# Mutating a minibinder against the mRNA interferase HigB

A phenylalanine lies on a strand of the mRNA interferase HigB from Bacteroidota, in a hydrophobic patch bordered by charged side chains. This patch and a nearby loop form the site for a 69-residue minibinder.

Target sequence: MRLIAKKTIVNYYKVHSAAKGSLEAFSKEAEVADWEKPSDVIAAYPSADVITGKRFVFNIKGNSFRLVADVEFKKKLVFIVWIGTHAEYNKINVKTVMYVKSN

Starting binder: NPISEDEALDLLAPLFNPDEDVDPETERLIREHPRLVARLLSMLVEFLGDRFSDQARSVIEQYIPGFFQ

In silico complex, binder last:
């Protein structure tokens, strides 16, 4: 897949060093993946949640962090929308959260 | 220096939030690389939709006339 807003991952782990290894692993795994449909995402990440036909929530470093991404299966795109802690995730509306540039 | 497509996509990503205006670095990209930006935005619009801020629409139309045709 091709990652969009990949700097969201880099910027997050620069301030949250505990997430670095797991976020780098996710980034690398997603880049080499060839997902054709939502079930391919869940096969790779069985604990991921399907929010919509395109929006997924991934567990990063067990239950410590959440990564929200939108997947376009025909163009092979993954848009990195939002990353946060489990506590922060409980406070957002995952269906409507939008990408915001850092800084 | 040439900009990579991934760097360009990272600069364009905030445009798909209608509450975000174009920052100076992204405006420079649009001004200096209008054909690249037109291609990348067209791809992203099919995926993410075309709800831009009024300011972002104005900047895009200025450097890529007729993009919203």
């Amino acid at each position: 897949m091709r990652l969009i807003a990949k700097k969201t991952i880099v910027n997050y782990y620069k301030v949250h060093s505990a997430a670095k290894g797991s976020l780098e692993a996710f980034s690398k795994e997603a880049e080499v993946a060839d997902w054709e449909k939502p079930s391919d995402v869940i096969a790779a990440y069985p604990s991921a949640d399907v929010i919509t036909g395109k929006r997924f929530v991934f567990n990063i470093k067990g239950n410590s962090f959440r990564l929200v991404a939108d997947v376009e299966f025909k163009k092979k795109l993954v848009f990195i929308v939002w990353i946060g802690t489990h506590a922060e995730y409980n406070k957002i509306n995952v269906k409507t959260v939008m990408y915001v540039k850092s800084n | 220096n040439p900009i990579s497509e991934d760097e360009a996509l990272d600069l364009l990503a905030p445009l798909f939030n209608p509450d975000e205006d174009v920052d100076p670095e992204t405006e420079r990209l649009i001004r200096e690389h209008p054909r690249l930006v037109a291609r990348l935005l067209s791809m992203l619009v099919e995926f993410l939709g075309d709800r831009f801020s009024d300011q972002a629409r104005s900047v895009i139309e200025q450097y890529i006339p007729g993009f919203f045709q």

All structures and binding changes here come from computational prediction, and none is measured in the lab.

The phenylalanine is target F79, and binder A13, F47 and L48 initially rest against it. Binder helix 1 also reaches target R2 and I4, helix 3 lies across the strands, and the loop after helix 1 meets target M98 through K101. Each design is made from the template, meaning the best design so far, and compared with it.

## 1. A13M

For the A13M variant, binding to the target probably deteriorates. In the template, this helix 1 alanine sits against target F79 and Y99. Methionine keeps the position hydrophobic but is longer and more flexible. The variant has no reliably predicted placement, so its contacts cannot explain the loss, and the mutation is dropped.

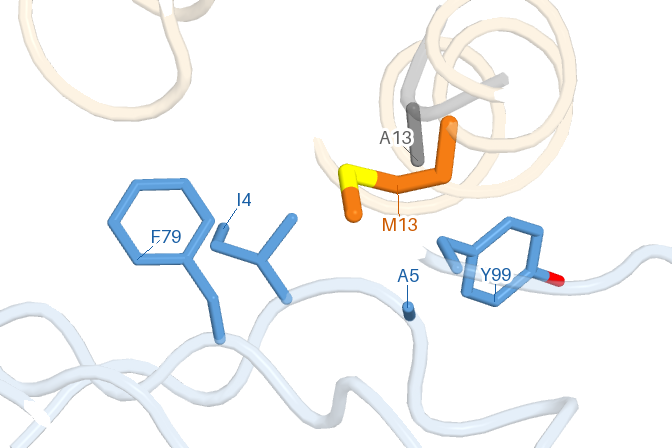
Binder A13M, with the old side chain in gray, the new one in orange, and target I4, A5, F79 and Y99 in blue. Each close-up shows one of several predicted models, with close polar atoms joined by dashes; some don't hold up in repeat predictions, and the text doesn't count them.

## 2. P14L

The P14L variant shows much poorer predicted binding. Binder P14, in helix 1, lies against target Y99 and K101, while the leucine variant has no dependable docking position. Proline's compact ring often pairs well with aromatic side chains and also restricts the backbone, and leucine may forfeit both effects. P14 stays.

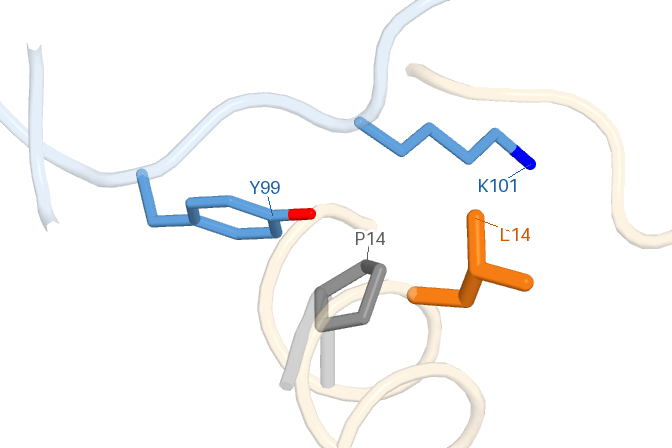
The P14L variant laid onto the template's pose, with target Y99 and K101.

## 3. F47Y

If F47Y were made, binding of this binder to the target would probably be severely compromised. Binder F47 extends from helix 3 to target D70, V71, E72, L77 and F79. With tyrosine, the arrangement of the complex becomes uncertain. The only addition is a hydroxyl, which may lack room or be costly to bury here. The template keeps F47.

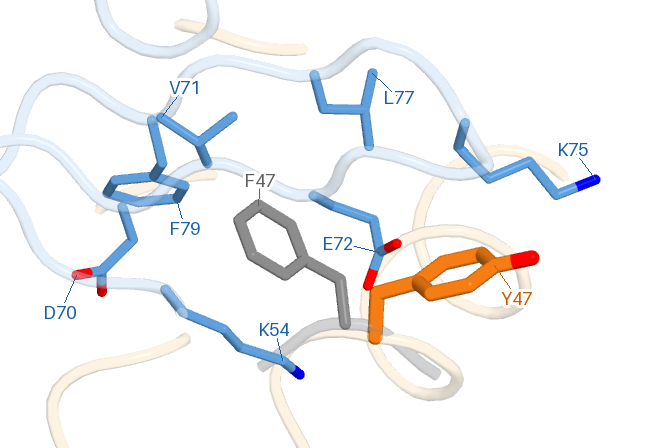
Binder F47Y among target K54, D70, V71, E72, K75, L77 and F79.

## 4. E20Y

For the E20Y variant, binding to the target probably improves. The glutamate, in the binder loop, only grazes target V100 and K101. Tyrosine lies against target Y99, V100 and K101 and forms a hydrogen bond to the K101 backbone. Its broad ring and polar tip plausibly suit a loop offering both nonpolar surface and exposed backbone. Although binder M43 loses contact with target K75, this design becomes the template.

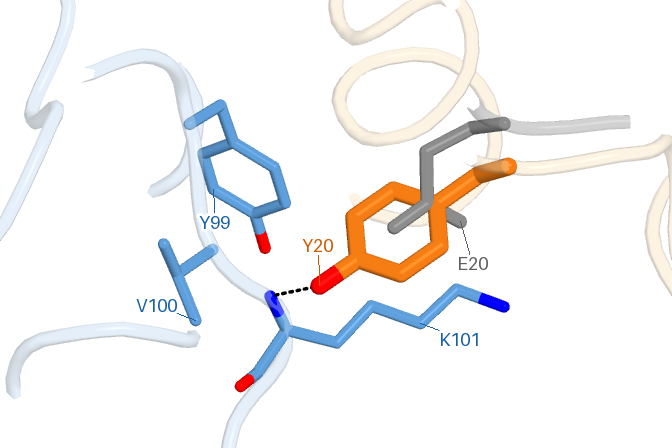
Binder E20Y beside target Y99, V100 and K101.

## 5. L9V and E46R

The L9V/E46R variant shows much poorer predicted binding. In the template, binder L9 in helix 1 touches target I4, and binder E46 in helix 3 forms a salt bridge with target K75. One mutation shortens a hydrophobic side chain and the other reverses a charge. No trustworthy complex emerges, and this design alone cannot separate their effects. Neither is kept.

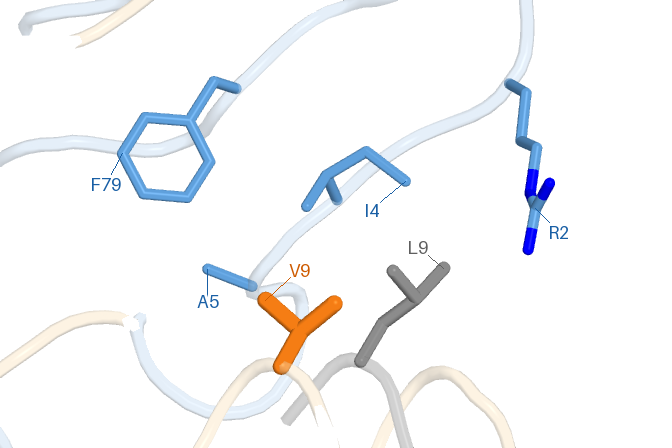
Binder L9V near target R2, I4, A5 and F79.

## 6. P14V

If P14V were made, binding would probably be badly compromised. The proline's contacts with target Y99 and K101 again give way to an uncertain placement. Valine and leucine both fare badly, suggesting that proline's shape or backbone constraint matters more than hydrophobicity alone. The template is unchanged.

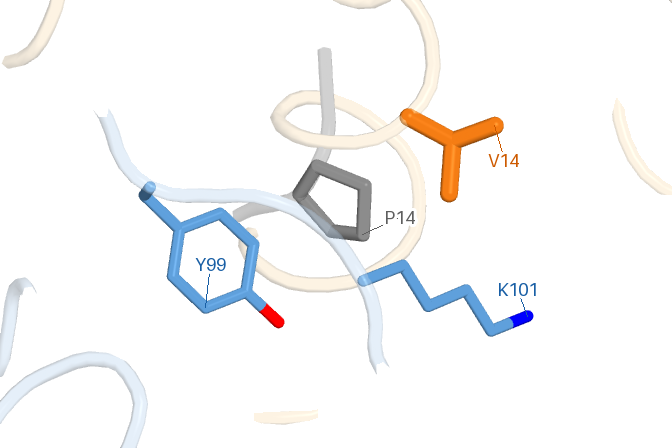
Binder P14V beside target Y99 and K101.

## 7. A13E

For the A13E variant, binding probably deteriorates sharply. Alanine faces the rings of target F79 and Y99, where a carboxylate would likely shed water without adequate compensation. This remains an inference, because the variant's position on the target is unresolved. The mutation is discarded.

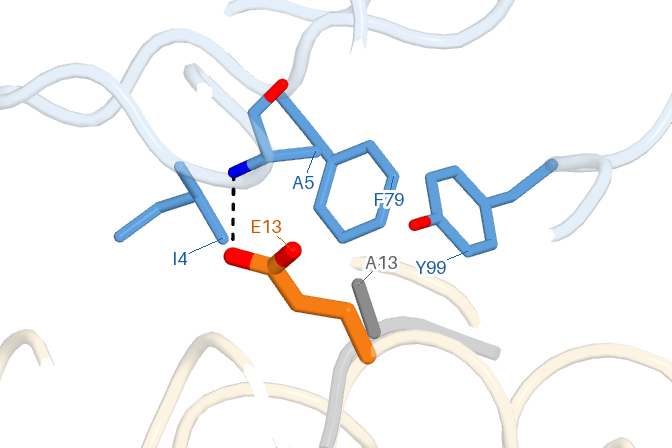
Binder A13E with target I4, A5, F79 and Y99.

## 8. E46R

The E46R variant shows essentially unchanged predicted binding. The salt bridge to target K75 is replaced by two positive charges close together, and binder D6 loses its salt bridge to target K6. Flexible, solvated side chains may absorb the repulsion. This points to L9V as the likely source of the loss in design 5, perhaps because valine reaches target I4 less well. The template retains E46.

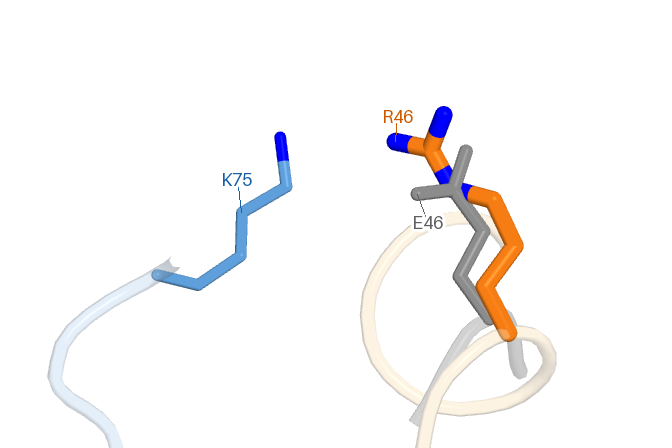
Binder E46R next to target K75.

## 9. L44R

If L44R were made, binding would probably be greatly weakened. Binder L44, in helix 3, makes a hydrophobic contact with target I4, and the arginine variant cannot be placed with confidence. A long, charged side chain is presumably a poor partner for that isoleucine. L44 stays.

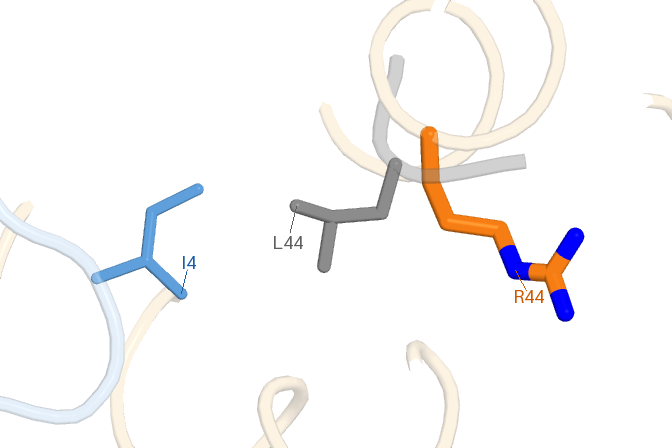
Binder L44R next to target I4.

## 10. N17D and E46D

For the N17D/E46D variant, binding probably deteriorates steeply. Binder loop residue N17 touches target M98 and hydrogen-bonds to the target Y99 backbone, while binder E46 pairs with target K75. The variant gives no reliable interface. Aspartate lacks asparagine's hydrogen-bond donor, and position 46 tolerates arginine, so N17D is the stronger suspect, though neither mutation is tested alone. Both are dropped.

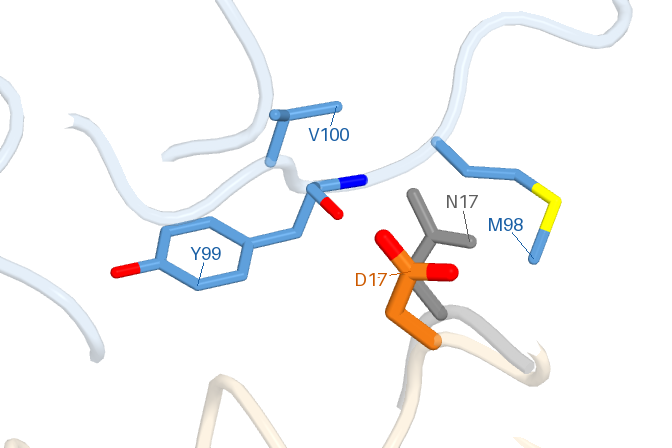
Binder N17D beside target M98, Y99 and V100.

## 11. D10L

The D10L variant shows far poorer predicted binding. In the template, binder D10 in helix 1 hydrogen-bonds to the backbone of target K6 and K7 and rests against K7. Leucine's side chain cannot form such bonds, which may be why no clear binding mode appears. The mutation is not kept.

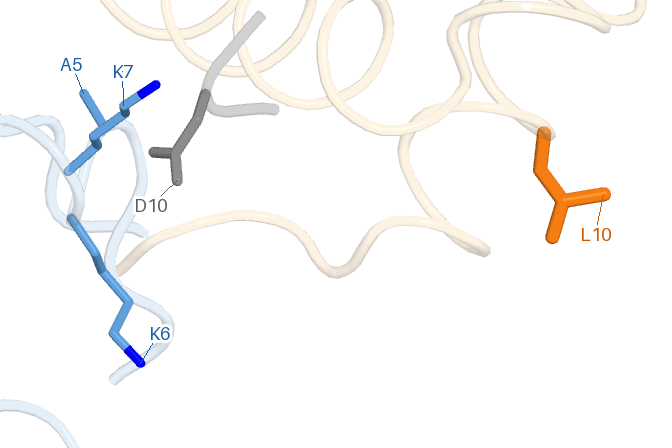
The D10L variant laid onto the template's pose, with target A5, K6 and K7.

## 12. D10Y

If D10Y were made, binding would probably be severely compromised. Tyrosine can form hydrogen bonds, but its hydroxyl likely sits too far out to replace aspartate at the backbone of target K6 and K7. The variant's modelled position is doubtful, and the template stands.

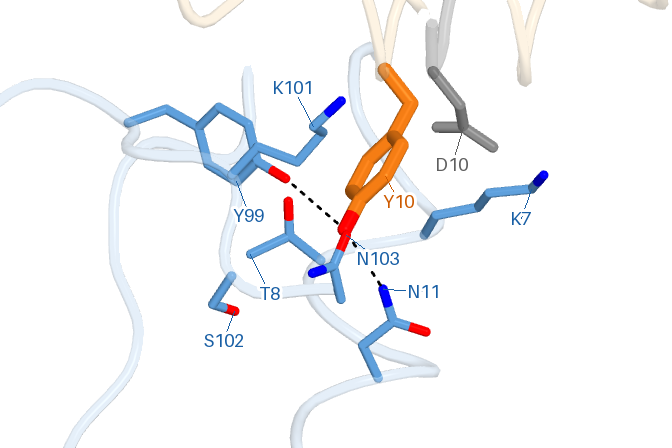
Binder D10Y with target residues including K7, T8, N11, Y99 and K101.

## 13. D10S

For the D10S variant, binding probably deteriorates greatly. Serine is small and polar, yet it too leaves the docking uncertain, perhaps because it falls short of the target backbone that aspartate reaches. Together, these substitutions suggest that both length and hydrogen-bond geometry matter here. D10S is set aside.

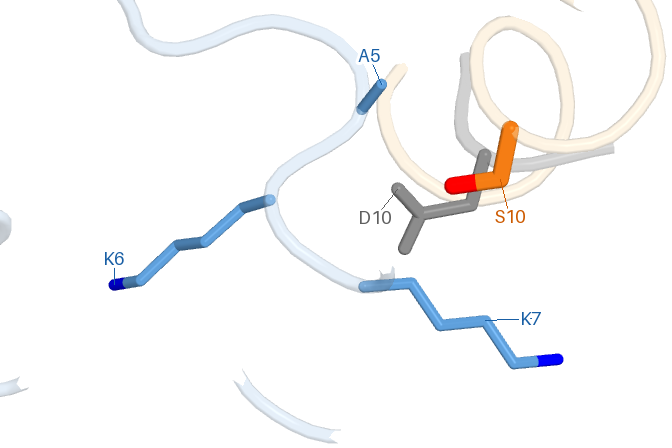
Binder D10S beside target A5, K6 and K7.

## 14. E5Y and Y20V

The E5Y/Y20V variant shows much poorer computed binding. Binder E5, in helix 1, gives up the charge that pairs with target R2, and position 20 gives up the ring that lies along target Y99, V100 and K101. Either loss could matter, and there is no dependable structure to distinguish them. Neither mutation carries forward.

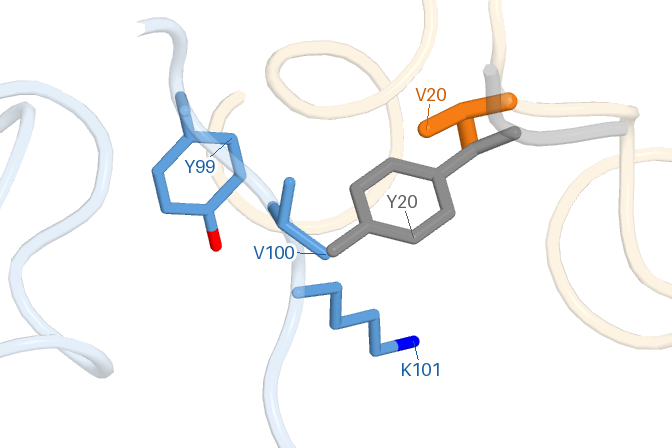
Binder Y20V beside target Y99, V100 and K101.

## 15. L48W

If L48W were made, binding would probably be heavily compromised. Leucine in binder helix 3 touches target F79, and tryptophan keeps that contact while adding a hydrogen bond to target D70. Elsewhere, binder D10 shifts a backbone hydrogen bond from target K7 to A5, and binder M43 regains target K75. Binder D6 and P18 lose target K6 and M98, respectively.

The bulky ring may nudge the binder out of position, but the contacts do not clearly explain so large a loss. L48 stays.

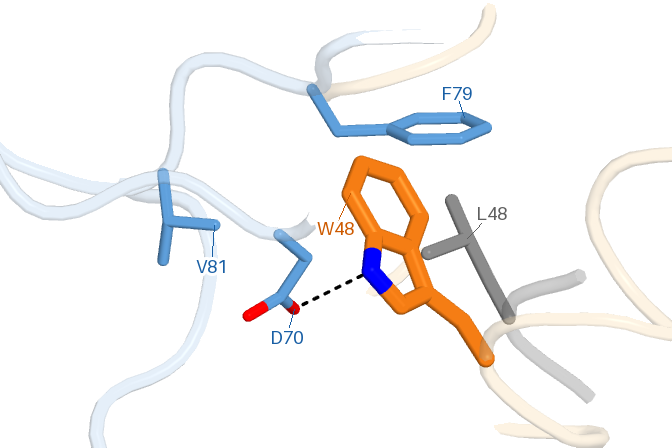
Binder L48W with target D70, F79 and V81.

## 16. Y20R and L44A

For the Y20R/L44A variant, binding probably falls sharply. Arginine replaces the ring lying along target Y99 through K101, and alanine trims the side chain that meets target I4. Both could weaken packing, but the complex is too uncertain to assign the loss to either. The template is retained.

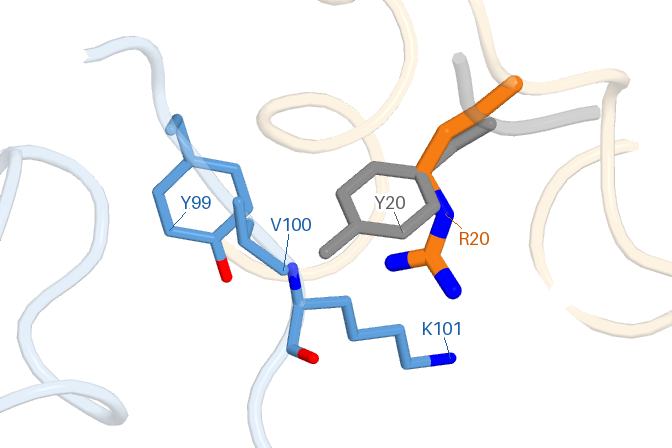
Binder Y20R beside target Y99, V100 and K101.

## 17. L9E and A13V

The L9E/A13V variant shows far poorer predicted binding. Glutamate puts a charge where binder L9 meets target I4. Valine, whose branching tends to disfavor helices, replaces the alanine facing target F79 and Y99. No convincing placement results, and either mutation could be responsible. Both are discarded.

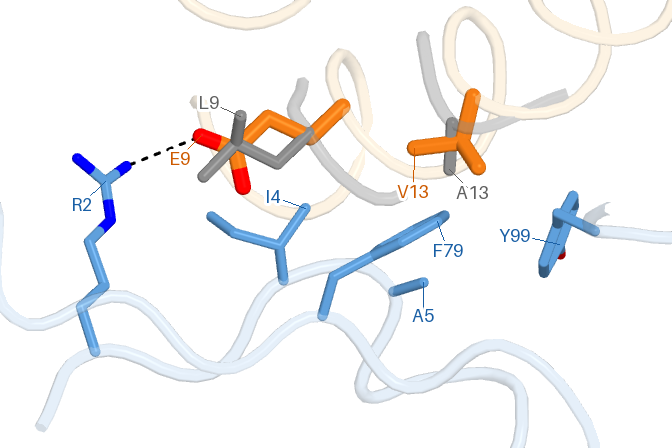
Binder A13V and L9E with target R2, I4, A5, F79 and Y99.

## 18. A13Y

If A13Y were made, binding would probably be greatly improved. Tyrosine keeps alanine's contacts with target F79 and Y99 and also reaches I4 and A5. Binder L9 gains target L77, and binder L44 gains target F79. Binder D10 now hydrogen-bonds to the backbone of target A5 instead of K6, while binder E5 loses packing against target R2 and binder D6 loses its salt bridge to target K6.

Since methionine and glutamate fare poorly here, added size alone seems insufficient. A flat, rigid ring may fit this hydrophobic space better than a flexible or charged chain. This design becomes the template.

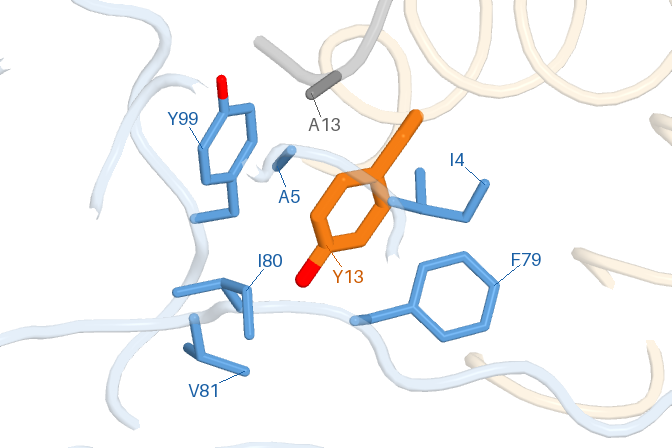
Binder A13Y among target I4, A5, F79, I80, V81 and Y99.

## 19. D10N and R35E

For the D10N/R35E variant, binding probably improves. Asparagine preserves the hydrogen bond to the target A5 backbone and, unlike leucine, tyrosine or serine, closely matches aspartate's shape. Binder position 35, in helix 3, has no persistent target contact before or after. The contacts therefore do not explain the gain, and neither mutation can take sole credit. Both are kept.

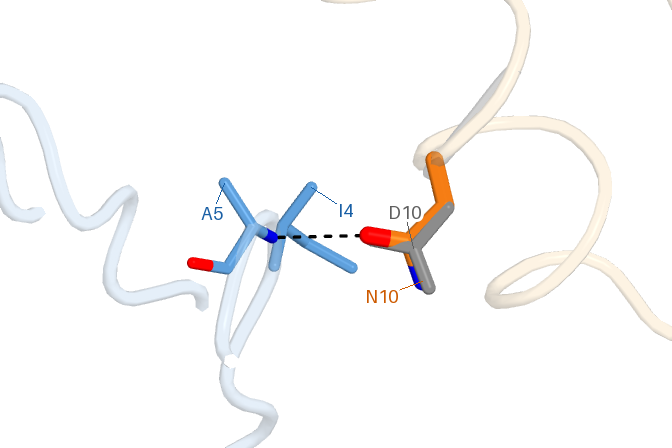
Binder D10N beside target I4 and A5.

## What HigB wants from a binder

Design 19 is the best overall. It carries D10N, A13Y, E20Y and R35E, and its predicted binding is far better than that of the starting binder, with a confidently modelled interface.

Final binder: NPISEDEALNLLYPLFNPDYDVDPETERLIREHPELVARLLSMLVEFLGDRFSDQARSVIEQYIPGFFQ

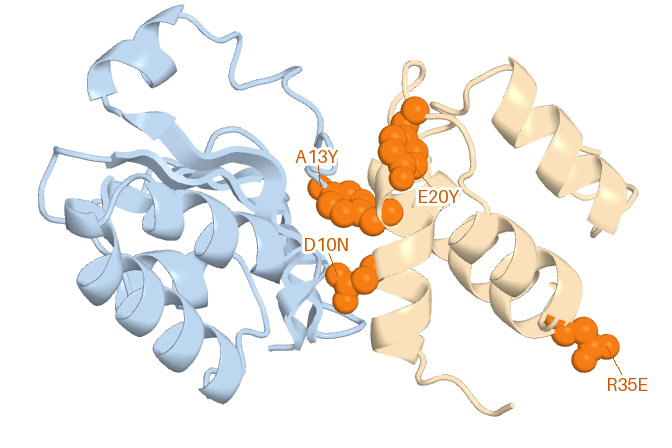
The final complex, with the target in pale blue, the binder in pale orange and the side chains from D10N, A13Y, E20Y and R35E as orange spheres.

The predictions favor an aromatic and aliphatic core around target I4, F79 and Y99, built from tyrosine at binder position 13, phenylalanine at 47 and leucines at 9 and 44. Along the target loop, they favor proline at binder position 14, probably asparagine at 17, and tyrosine at 20, which in the final model rests against target K101. Binder position 10 appears to need the shape of aspartate or asparagine to reach the target backbone. At the rim, binder E5 and D6 form salt bridges with target R2, as binder D23 does with target K101, though their individual value is untested. The charge at binder position 46 seems to matter little.

The predictions disfavor methionine or glutamate at binder position 13, arginine at 44, aliphatic replacements for P14, and leucine, tyrosine or serine at 10. They also argue against adding a hydroxyl to binder F47 or enlarging L48 to tryptophan, even though the latter brings a new hydrogen bond.